# Design review: a minibinder against E2/UBC family protein E

The target was the bacterial E2/UBC family protein E.

Target sequence: MLESFLLPGSRFDAERADILILLPPGYPDTAPDMFYLLPWVRLVGKGAYPRAADIRFDFDGKTWQRWSRHEPQWRPGVDGIWTMLKRVERALEVAA

Starting binder: GFVVDPFPGGRTARIRDSELPPDDSPIDIVVAPSAEPTPAEFEAIVAELREVARRLDARRAAQ

Here is the predicted structure of the unmutated complex.
Amino acid sequence: MLESFLLPGSRFDAERADILILLPPGYPDTAPDMFYLLPWVRLVGKGAYPRAADIRFDFDGKTWQRWSRHEPQWRPGVDGIWTMLKRVERALEVAA
Amino acid sequence: GFVVDPFPGGRTARIRDSELPPDDSPIDIVVAPSAEPTPAEFEAIVAELREVARRLDARRAAQ
């Protein structure tokens, strides 16, 4: 398999990344506000990190790129890791 | 397909694509609670991840 699972083609300076999702206290009633990428990625056209994606986070012996994305509508009992993953995918697709 | 690997110690779990080589930097989804979970909380997280893996398999099959 040669295709990246999550990174939109040609937008970033990497084709693949690991995604870390930390579940906050009170999950699933409380939303994760952030996700984390390894390796760190920059937007190809801009040559820079996307907005609110330039902070380091040390976790489990690795240094992750923290993405801060706030969604206005988290639905307890409905939203969870699956819908968070879809939010991550959309954030990557629209990142500036 | 996509498989769930609970990490030893009961705090972290990952989804990996079993069609990609192991140990290469494949696209992984790693999930961890920010505070140490009870065993029951961790089991629930793993069960949720297995449902996510099933949905990823279904999405791939539909492409």

All structures and binding changes here were predicted by computation, and none was measured.

## 1. Val31→Pro, Leu49→Ala and Ala58→Arg

Carrying Val31→Pro, Leu49→Ala and Ala58→Arg, the binder was predicted to bind far worse than the starting design, which remained the running best. The mutant could not be placed reliably. Strand residue Val31 had touched target Leu23 and Ile81, helix residue Leu49 had also met Ile81, and Ala58 had no stable partner. Proline may have disrupted the strand and alanine thinned the hydrophobic packing, but their effects were not separated.

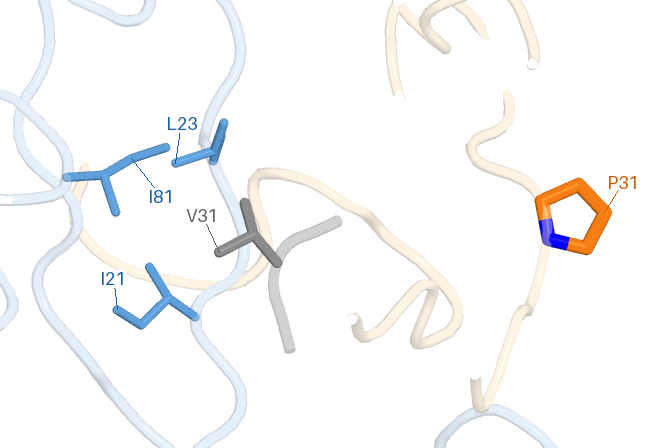
Val31→Pro laid onto the earlier pose, with the old side chain gray, the new one orange and target Ile21, Leu23 and Ile81 blue. Here and below, any dashes link polar atoms that lie close in one sampled model; a bond that most other predictions lack is treated as absent in the text.

## 2. Ile29→Tyr, Val52→Gly and Arg55→Phe

According to the model, Ile29→Tyr, Val52→Gly and Arg55→Phe greatly decreased binding, and they were dropped. No dependable complex emerged. Ile29 in the strand had rested against target Phe5 and Leu85, while in the helix Val52 had covered target Ile81 and Trp82, and Arg55 had met Trp82. Crowding by tyrosine and a gap left by glycine were both plausible causes.

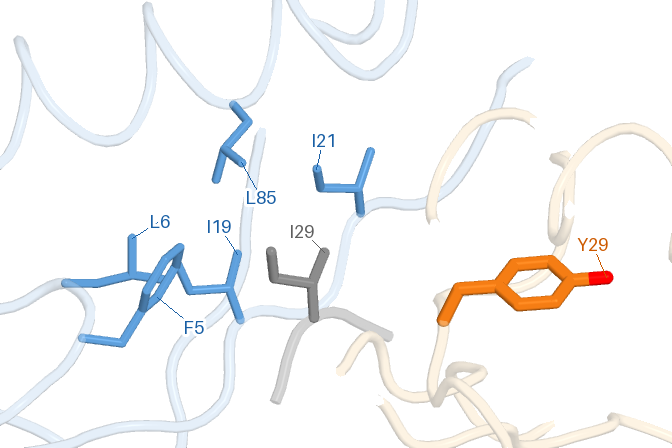
Ile29→Tyr laid onto the earlier pose, with target Phe5, Leu6, Ile19, Ile21 and Leu85.

## 3. Ser25→Gly

With Ser25→Gly in place, the target was predicted to be engaged better, and this mutant became the running best. The loop serine had made a backbone hydrogen bond with target Arg16, which glycine only grazed. The contacts did not explain the gain, although glycine's flexibility may have eased the approach to the adjoining strand.

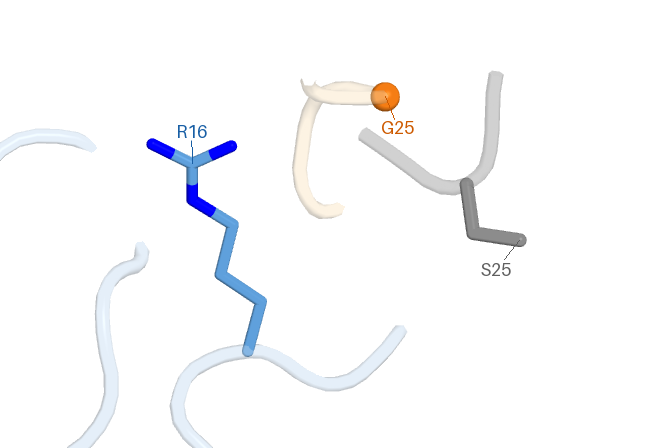
Ser25→Gly, with target Arg16.

## 4. Asp28→Lys

Carrying Asp28→Lys, the binder was severely impaired in predicted binding, so the running best stood. The strand aspartate had sat near the like charge of target Asp18, yet had also formed a backbone hydrogen bond with it. Lysine lost that bond while still touching Asp18 and pairing with target Ile19. The binder shifted, and its Leu56 left target Leu85. This rearrangement apparently outweighed any benefit from complementary charge.

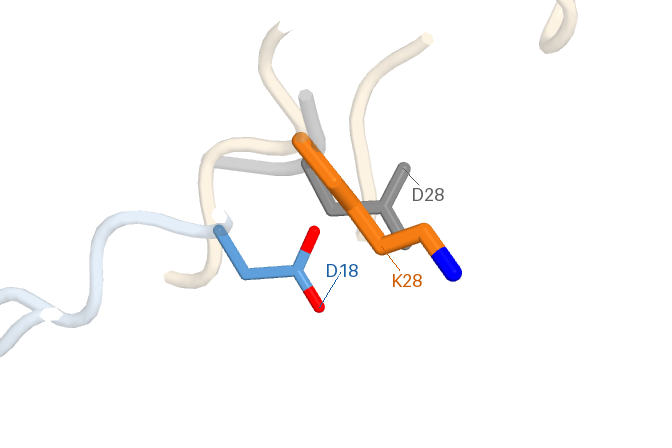
Asp28→Lys, with target Asp18.

## 5. Arg60→Ser

In the model, Arg60→Ser decreased binding, and it was not kept. The helix arginine had hydrogen-bonded to target Ser4, whereas the shorter serine found no lasting contact. Binder Arg59 took over the bond and Phe2 gained target Leu2, but binder Leu56 again parted from target Leu85. The new contacts seemingly fell short of compensating.

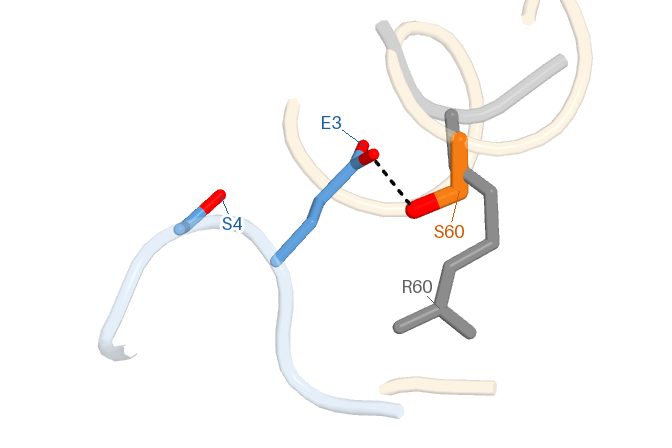
Arg60→Ser, with target Glu3 and Ser4.

## 6. Ala32→Glu

With Ala32→Glu in place, the target was engaged about as well as by the running best in the prediction, and alanine stayed. This loop alanine had paired with the backbones of target Ile21 and Leu23 and touched Phe59. Glutamate retained only the Leu23 pairing. As the pose moved, binder Thr12 left target Phe59, Ile27 left target Phe5, and Asp28 lost its bond to target Asp18. Why these losses cost so little was unclear.

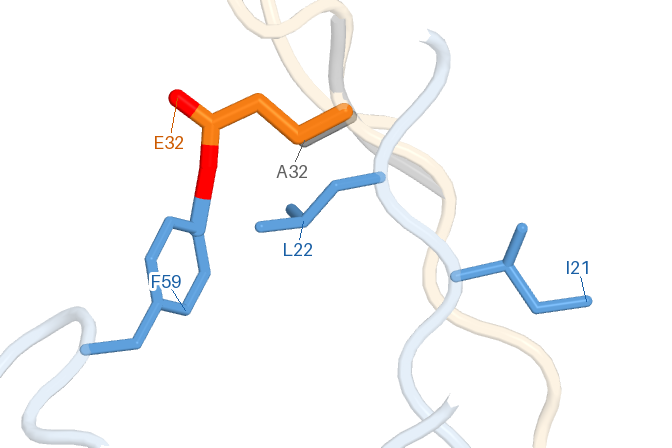
Ala32→Glu, with target Ile21, Leu22 and Phe59.

## 7. Ser34→Trp

Carrying Ser34→Trp, the binder was essentially unchanged in computed binding, and the replacement was not adopted. Tryptophan preserved the loop's backbone pairing with target Leu23 and lay against target Leu22, Pro25 and Phe57. However, serine's additional hydrogen bond to Leu23 disappeared, as did the packing of binder Asp28 against target Asp18. Gains and losses may have cancelled.

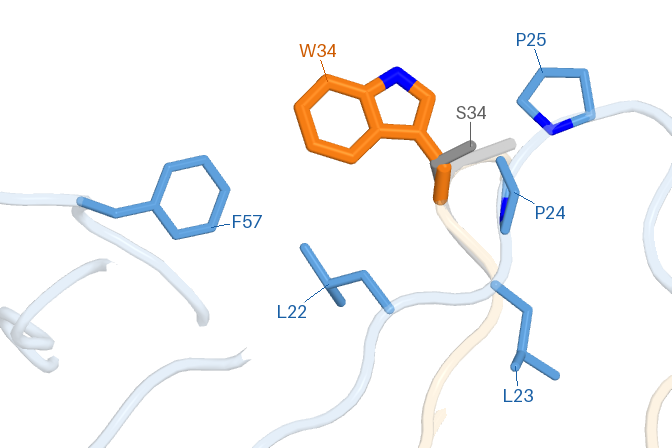
Ser34→Trp, with target Leu22, Leu23, Pro24, Pro25 and Phe57.

## 8. Val52→Asn

According to the model, Val52→Asn sharply decreased binding, and it was discarded. Valine had projected from the helix onto target Ile81 and Trp82, and the mutant had no trustworthy bound arrangement. Asparagine is similar in size, but its amide needs hydrogen-bond partners that this greasy patch probably could not supply.

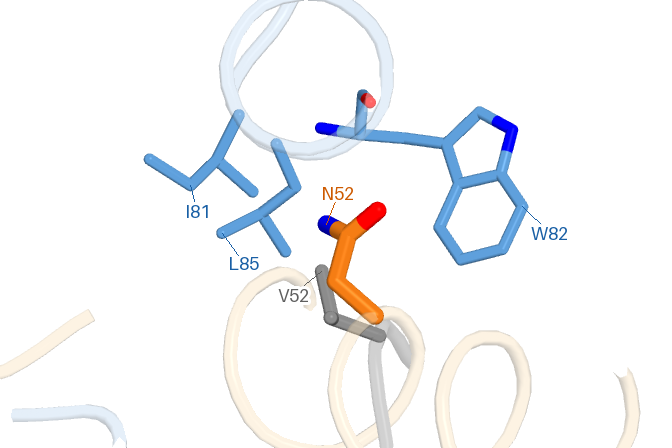
Val52→Asn, with target Ile81, Trp82 and Leu85.

## 9. Asp17→Gly

With Asp17→Gly in place, predicted engagement was worse than with the running best, which was retained. Asp17, in the binder's second strand, had only brushed target Ser4, and glycine made no consistent contact. Binder Asp28 also lost its backbone hydrogen bond to target Asp18. Since the direct contact had been marginal, glycine may have acted by loosening the binder's sheet.

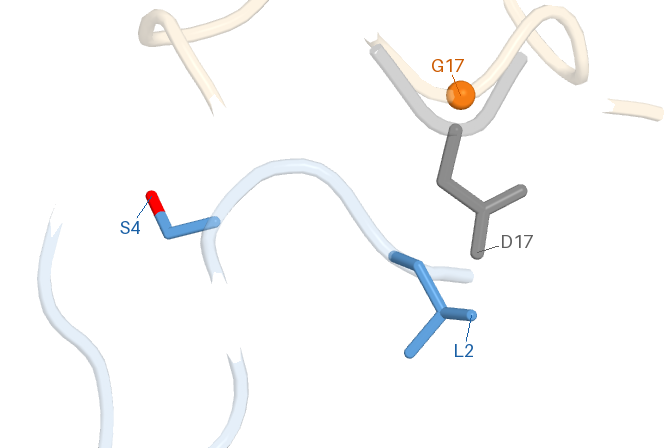
Asp17→Gly, with target Leu2 and Ser4.

## 10. Ile27→Asp, Ala32→Ile and Arg55→Ala

Carrying Ile27→Asp, Ala32→Ile and Arg55→Ala, the binder was greatly impaired in modelled binding, and none was kept. Its position on the target became uncertain. Strand residue Ile27 had contacted target Phe5, Leu6 and Arg16, Ala32 had paired with the target strand, and Arg55 had leaned on target Trp82. A charge in the largely hydrophobic site of Ile27 was a likely liability, though it was never tested alone.

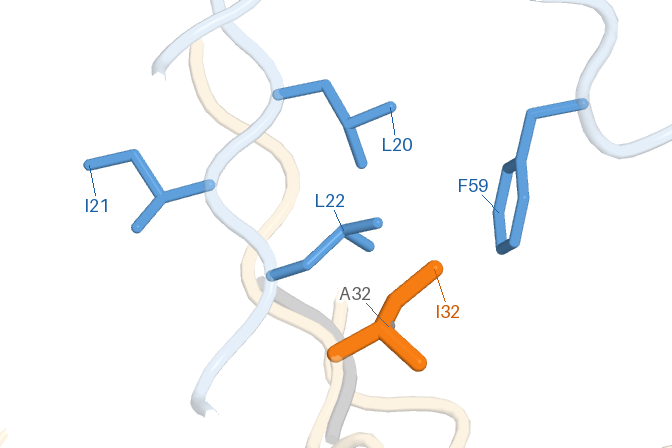
Ala32→Ile, with target Leu20, Ile21, Leu22 and Phe59.

## 11. Glu48→Asn

The model indicated that Glu48→Asn decreased binding by a wide margin, so glutamate stayed. From the helix, it had packed against target Tyr27 and Ile81 and hydrogen-bonded to Tyr27 and the Ile81 backbone. Asparagine yielded no reliable complex. Shorter and uncharged, it probably could not reproduce this polar anchor.

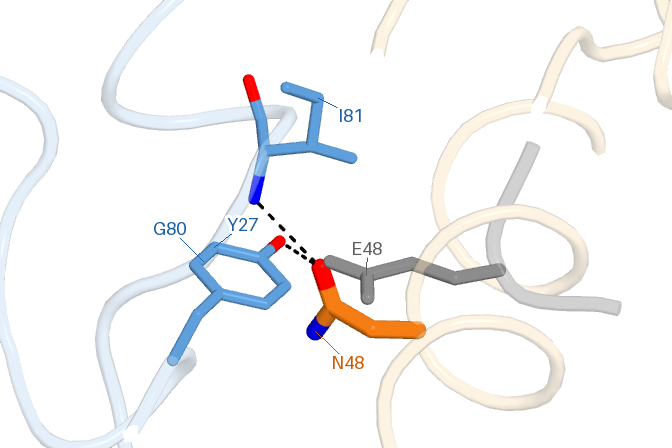
Glu48→Asn, with target Tyr27, Gly80 and Ile81.

## 12. Thr12→Val, Leu20→Met and Glu48→Phe

With Thr12→Val, Leu20→Met and Glu48→Phe in place, the target was predicted to be engaged far worse, and the running best stood. No convincing pose was found. Binder Thr12, in the second strand, had contacted target Phe59, and binder Leu20, in a loop, had skimmed target Ser4. Phenylalanine's ring cannot make the hydrogen bonds of Glu48, so the result fitted the previous mutant, although the other replacements may have contributed.

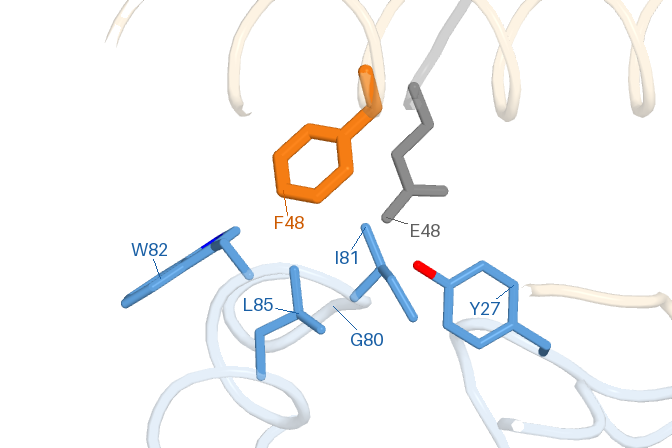
Glu48→Phe, with target Tyr27, Gly80, Ile81, Trp82 and Leu85.

## 13. Leu20→Phe, Ile27→Leu and Ala32→Leu

Carrying Leu20→Phe, Ile27→Leu and Ala32→Leu, the binder was impaired in predicted binding, and the set was dropped. Phe20 only grazed target Arg16. Leu27 held target Leu6 but gave up Phe5 and Arg16. Leu32 kept alanine's contacts and added target Leu22, while neighbouring binder Val31 lost its packing against target Leu23 and Ile81. All three positions stayed hydrophobic, suggesting that side-chain shape mattered too.

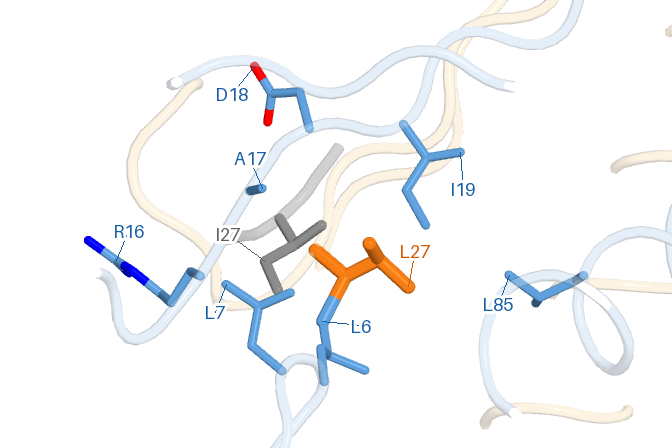
Ile27→Leu, with target Leu6, Leu7, Arg16, Ala17, Asp18, Ile19 and Leu85.

## 14. Glu19→Arg, Pro26→Val and Ala32→Asp

According to the model, Glu19→Arg, Pro26→Val and Ala32→Asp greatly increased binding, and this mutant became the running best. Loop residue Arg19 lightly touched target Ser4, where glutamate had had no regular partner. Pro26 had scarcely reached target Asp18, whereas valine packed against it and made backbone hydrogen bonds with it and target Ile19. Asp32 kept the pairing with target Leu23, lost Ile21 and Phe59, and gained Pro25.

The binder settled into a new position. Its Gly25 bonded to target Asp18, Ile27 reached target Leu85, and Thr12 left target Phe59. Binder Asp28 paired with target Ile21, giving up both its bond to Asp18 and their close like charges. Valine favors strands and has the backbone NH that proline lacks, so it may have extended the pairing, but no replacement could be credited alone.

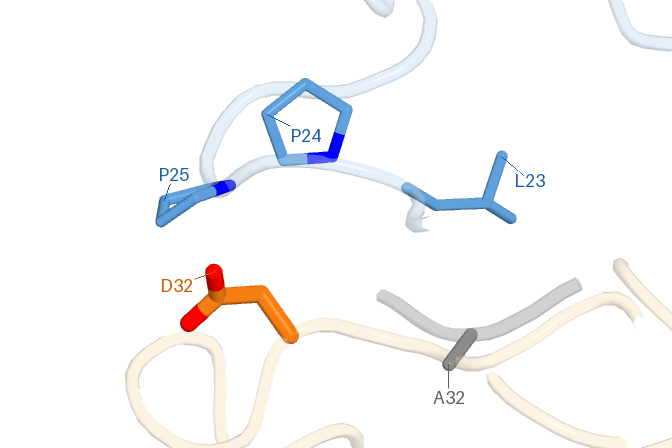
Ala32→Asp, with the old binder laid onto the new pose and target Leu23, Pro24 and Pro25 drawn.

## 15. Phe2→Met, Arg55→Ala and Gln63→Glu

With Phe2→Met, Arg55→Ala and Gln63→Glu in place, modelled engagement was worse than with the running best, and they were not kept. Position 2, in the binder's first strand, switched from target Ser4 to Phe5. Ala55 still met target Trp82, and the terminal residue still only brushed target Met1. Binder Glu48 lost its packing against target Tyr27. That loss, or alanine's smaller surface against Trp82, may have contributed.

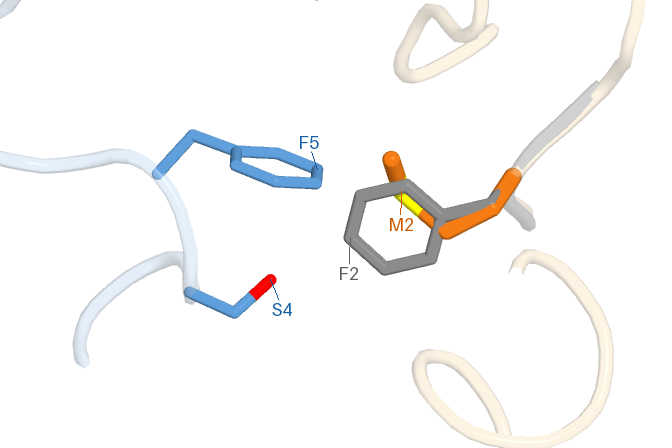
Phe2→Met, with target Ser4 and Phe5.

## 16. Arg19→Lys, Val31→Ser and Leu49→Phe

Carrying Arg19→Lys, Val31→Ser and Leu49→Phe, the binder was heavily impaired in predicted binding, so the running best stayed. Lys19 lost the faint contact with target Ser4, Ser31 grazed target Leu23 as valine had, and Phe49 still met target Ile81. Binder Ile15 gained target Phe5, but Ile29 and Glu48 lost their packing against target Ile21 and Tyr27, respectively. A bulkier helix residue and a polar strand residue may have disturbed the fit.

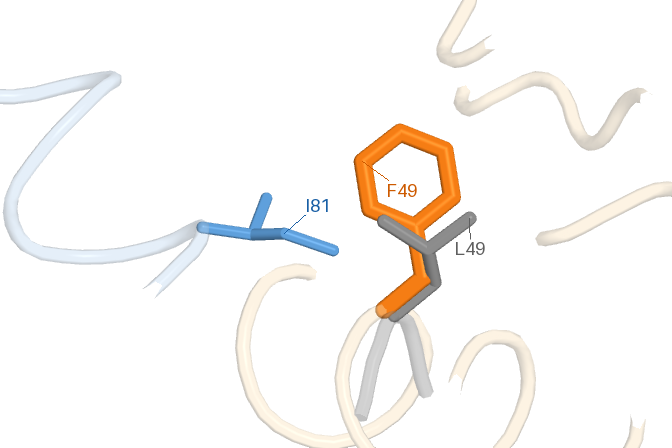
Leu49→Phe, with target Ile81.

## The final design and what the target wanted

The best design overall was mutant 14, which carried Glu19→Arg, Ser25→Gly, Pro26→Val and Ala32→Asp. It was predicted to bind far better than the start, with a confidently modelled interface.

Final binder: GFVVDPFPGGRTARIRDSRLPPDDGVIDIVVDPSAEPTPAEFEAIVAELREVARRLDARRAAQ

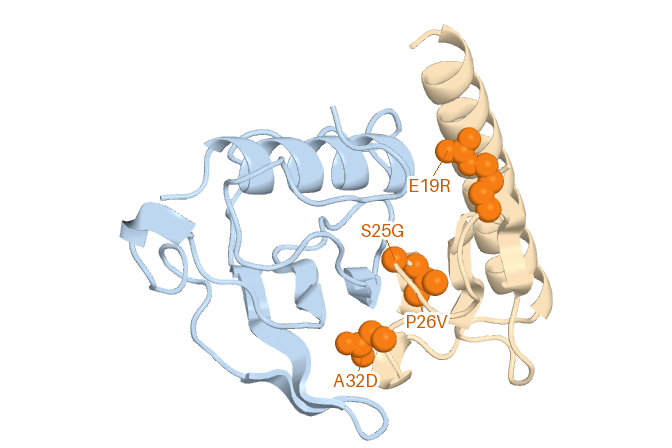
The whole final complex, with the target pale blue, the binder pale orange and side chains that differ from the start as orange spheres.

The predictions favored a binder strand paired along the target from Ile19 to Leu23, through the backbones of binder positions 26, 28, 30 and 32. The best version had glycine at 25 and valine in place of proline at 26. Hydrophobic side chains accompanied the pairing: Ile27 on target Phe5, Ile19 and Leu85, Ile29 on target Ile21, Leu23 and Ile81, and Val30 on target Leu20, Leu22 and Phe59.

They also favored a helix presenting aliphatic Leu49, Val52 and Leu56 to the target patch of Ile81, Trp82 and Leu85, with Glu48 bonded to target Tyr27 and the Ile81 backbone. Binder arginines lined the edge, with Arg55 against target Trp82, and Arg59 and Arg60 in salt bridges with target Glu89 and Glu3, respectively.

Single replacements argued against a polar residue at binder position 52, a short neutral one at 48, lysine at 28, serine at 60 and glycine at 17. Combined replacements argued more tentatively for leaving positions 27, 29, 31, 49 and 55 alone. Above all, the predictions favored continuous strand pairing, a hydrophobic helix face and an intact Glu48 anchor.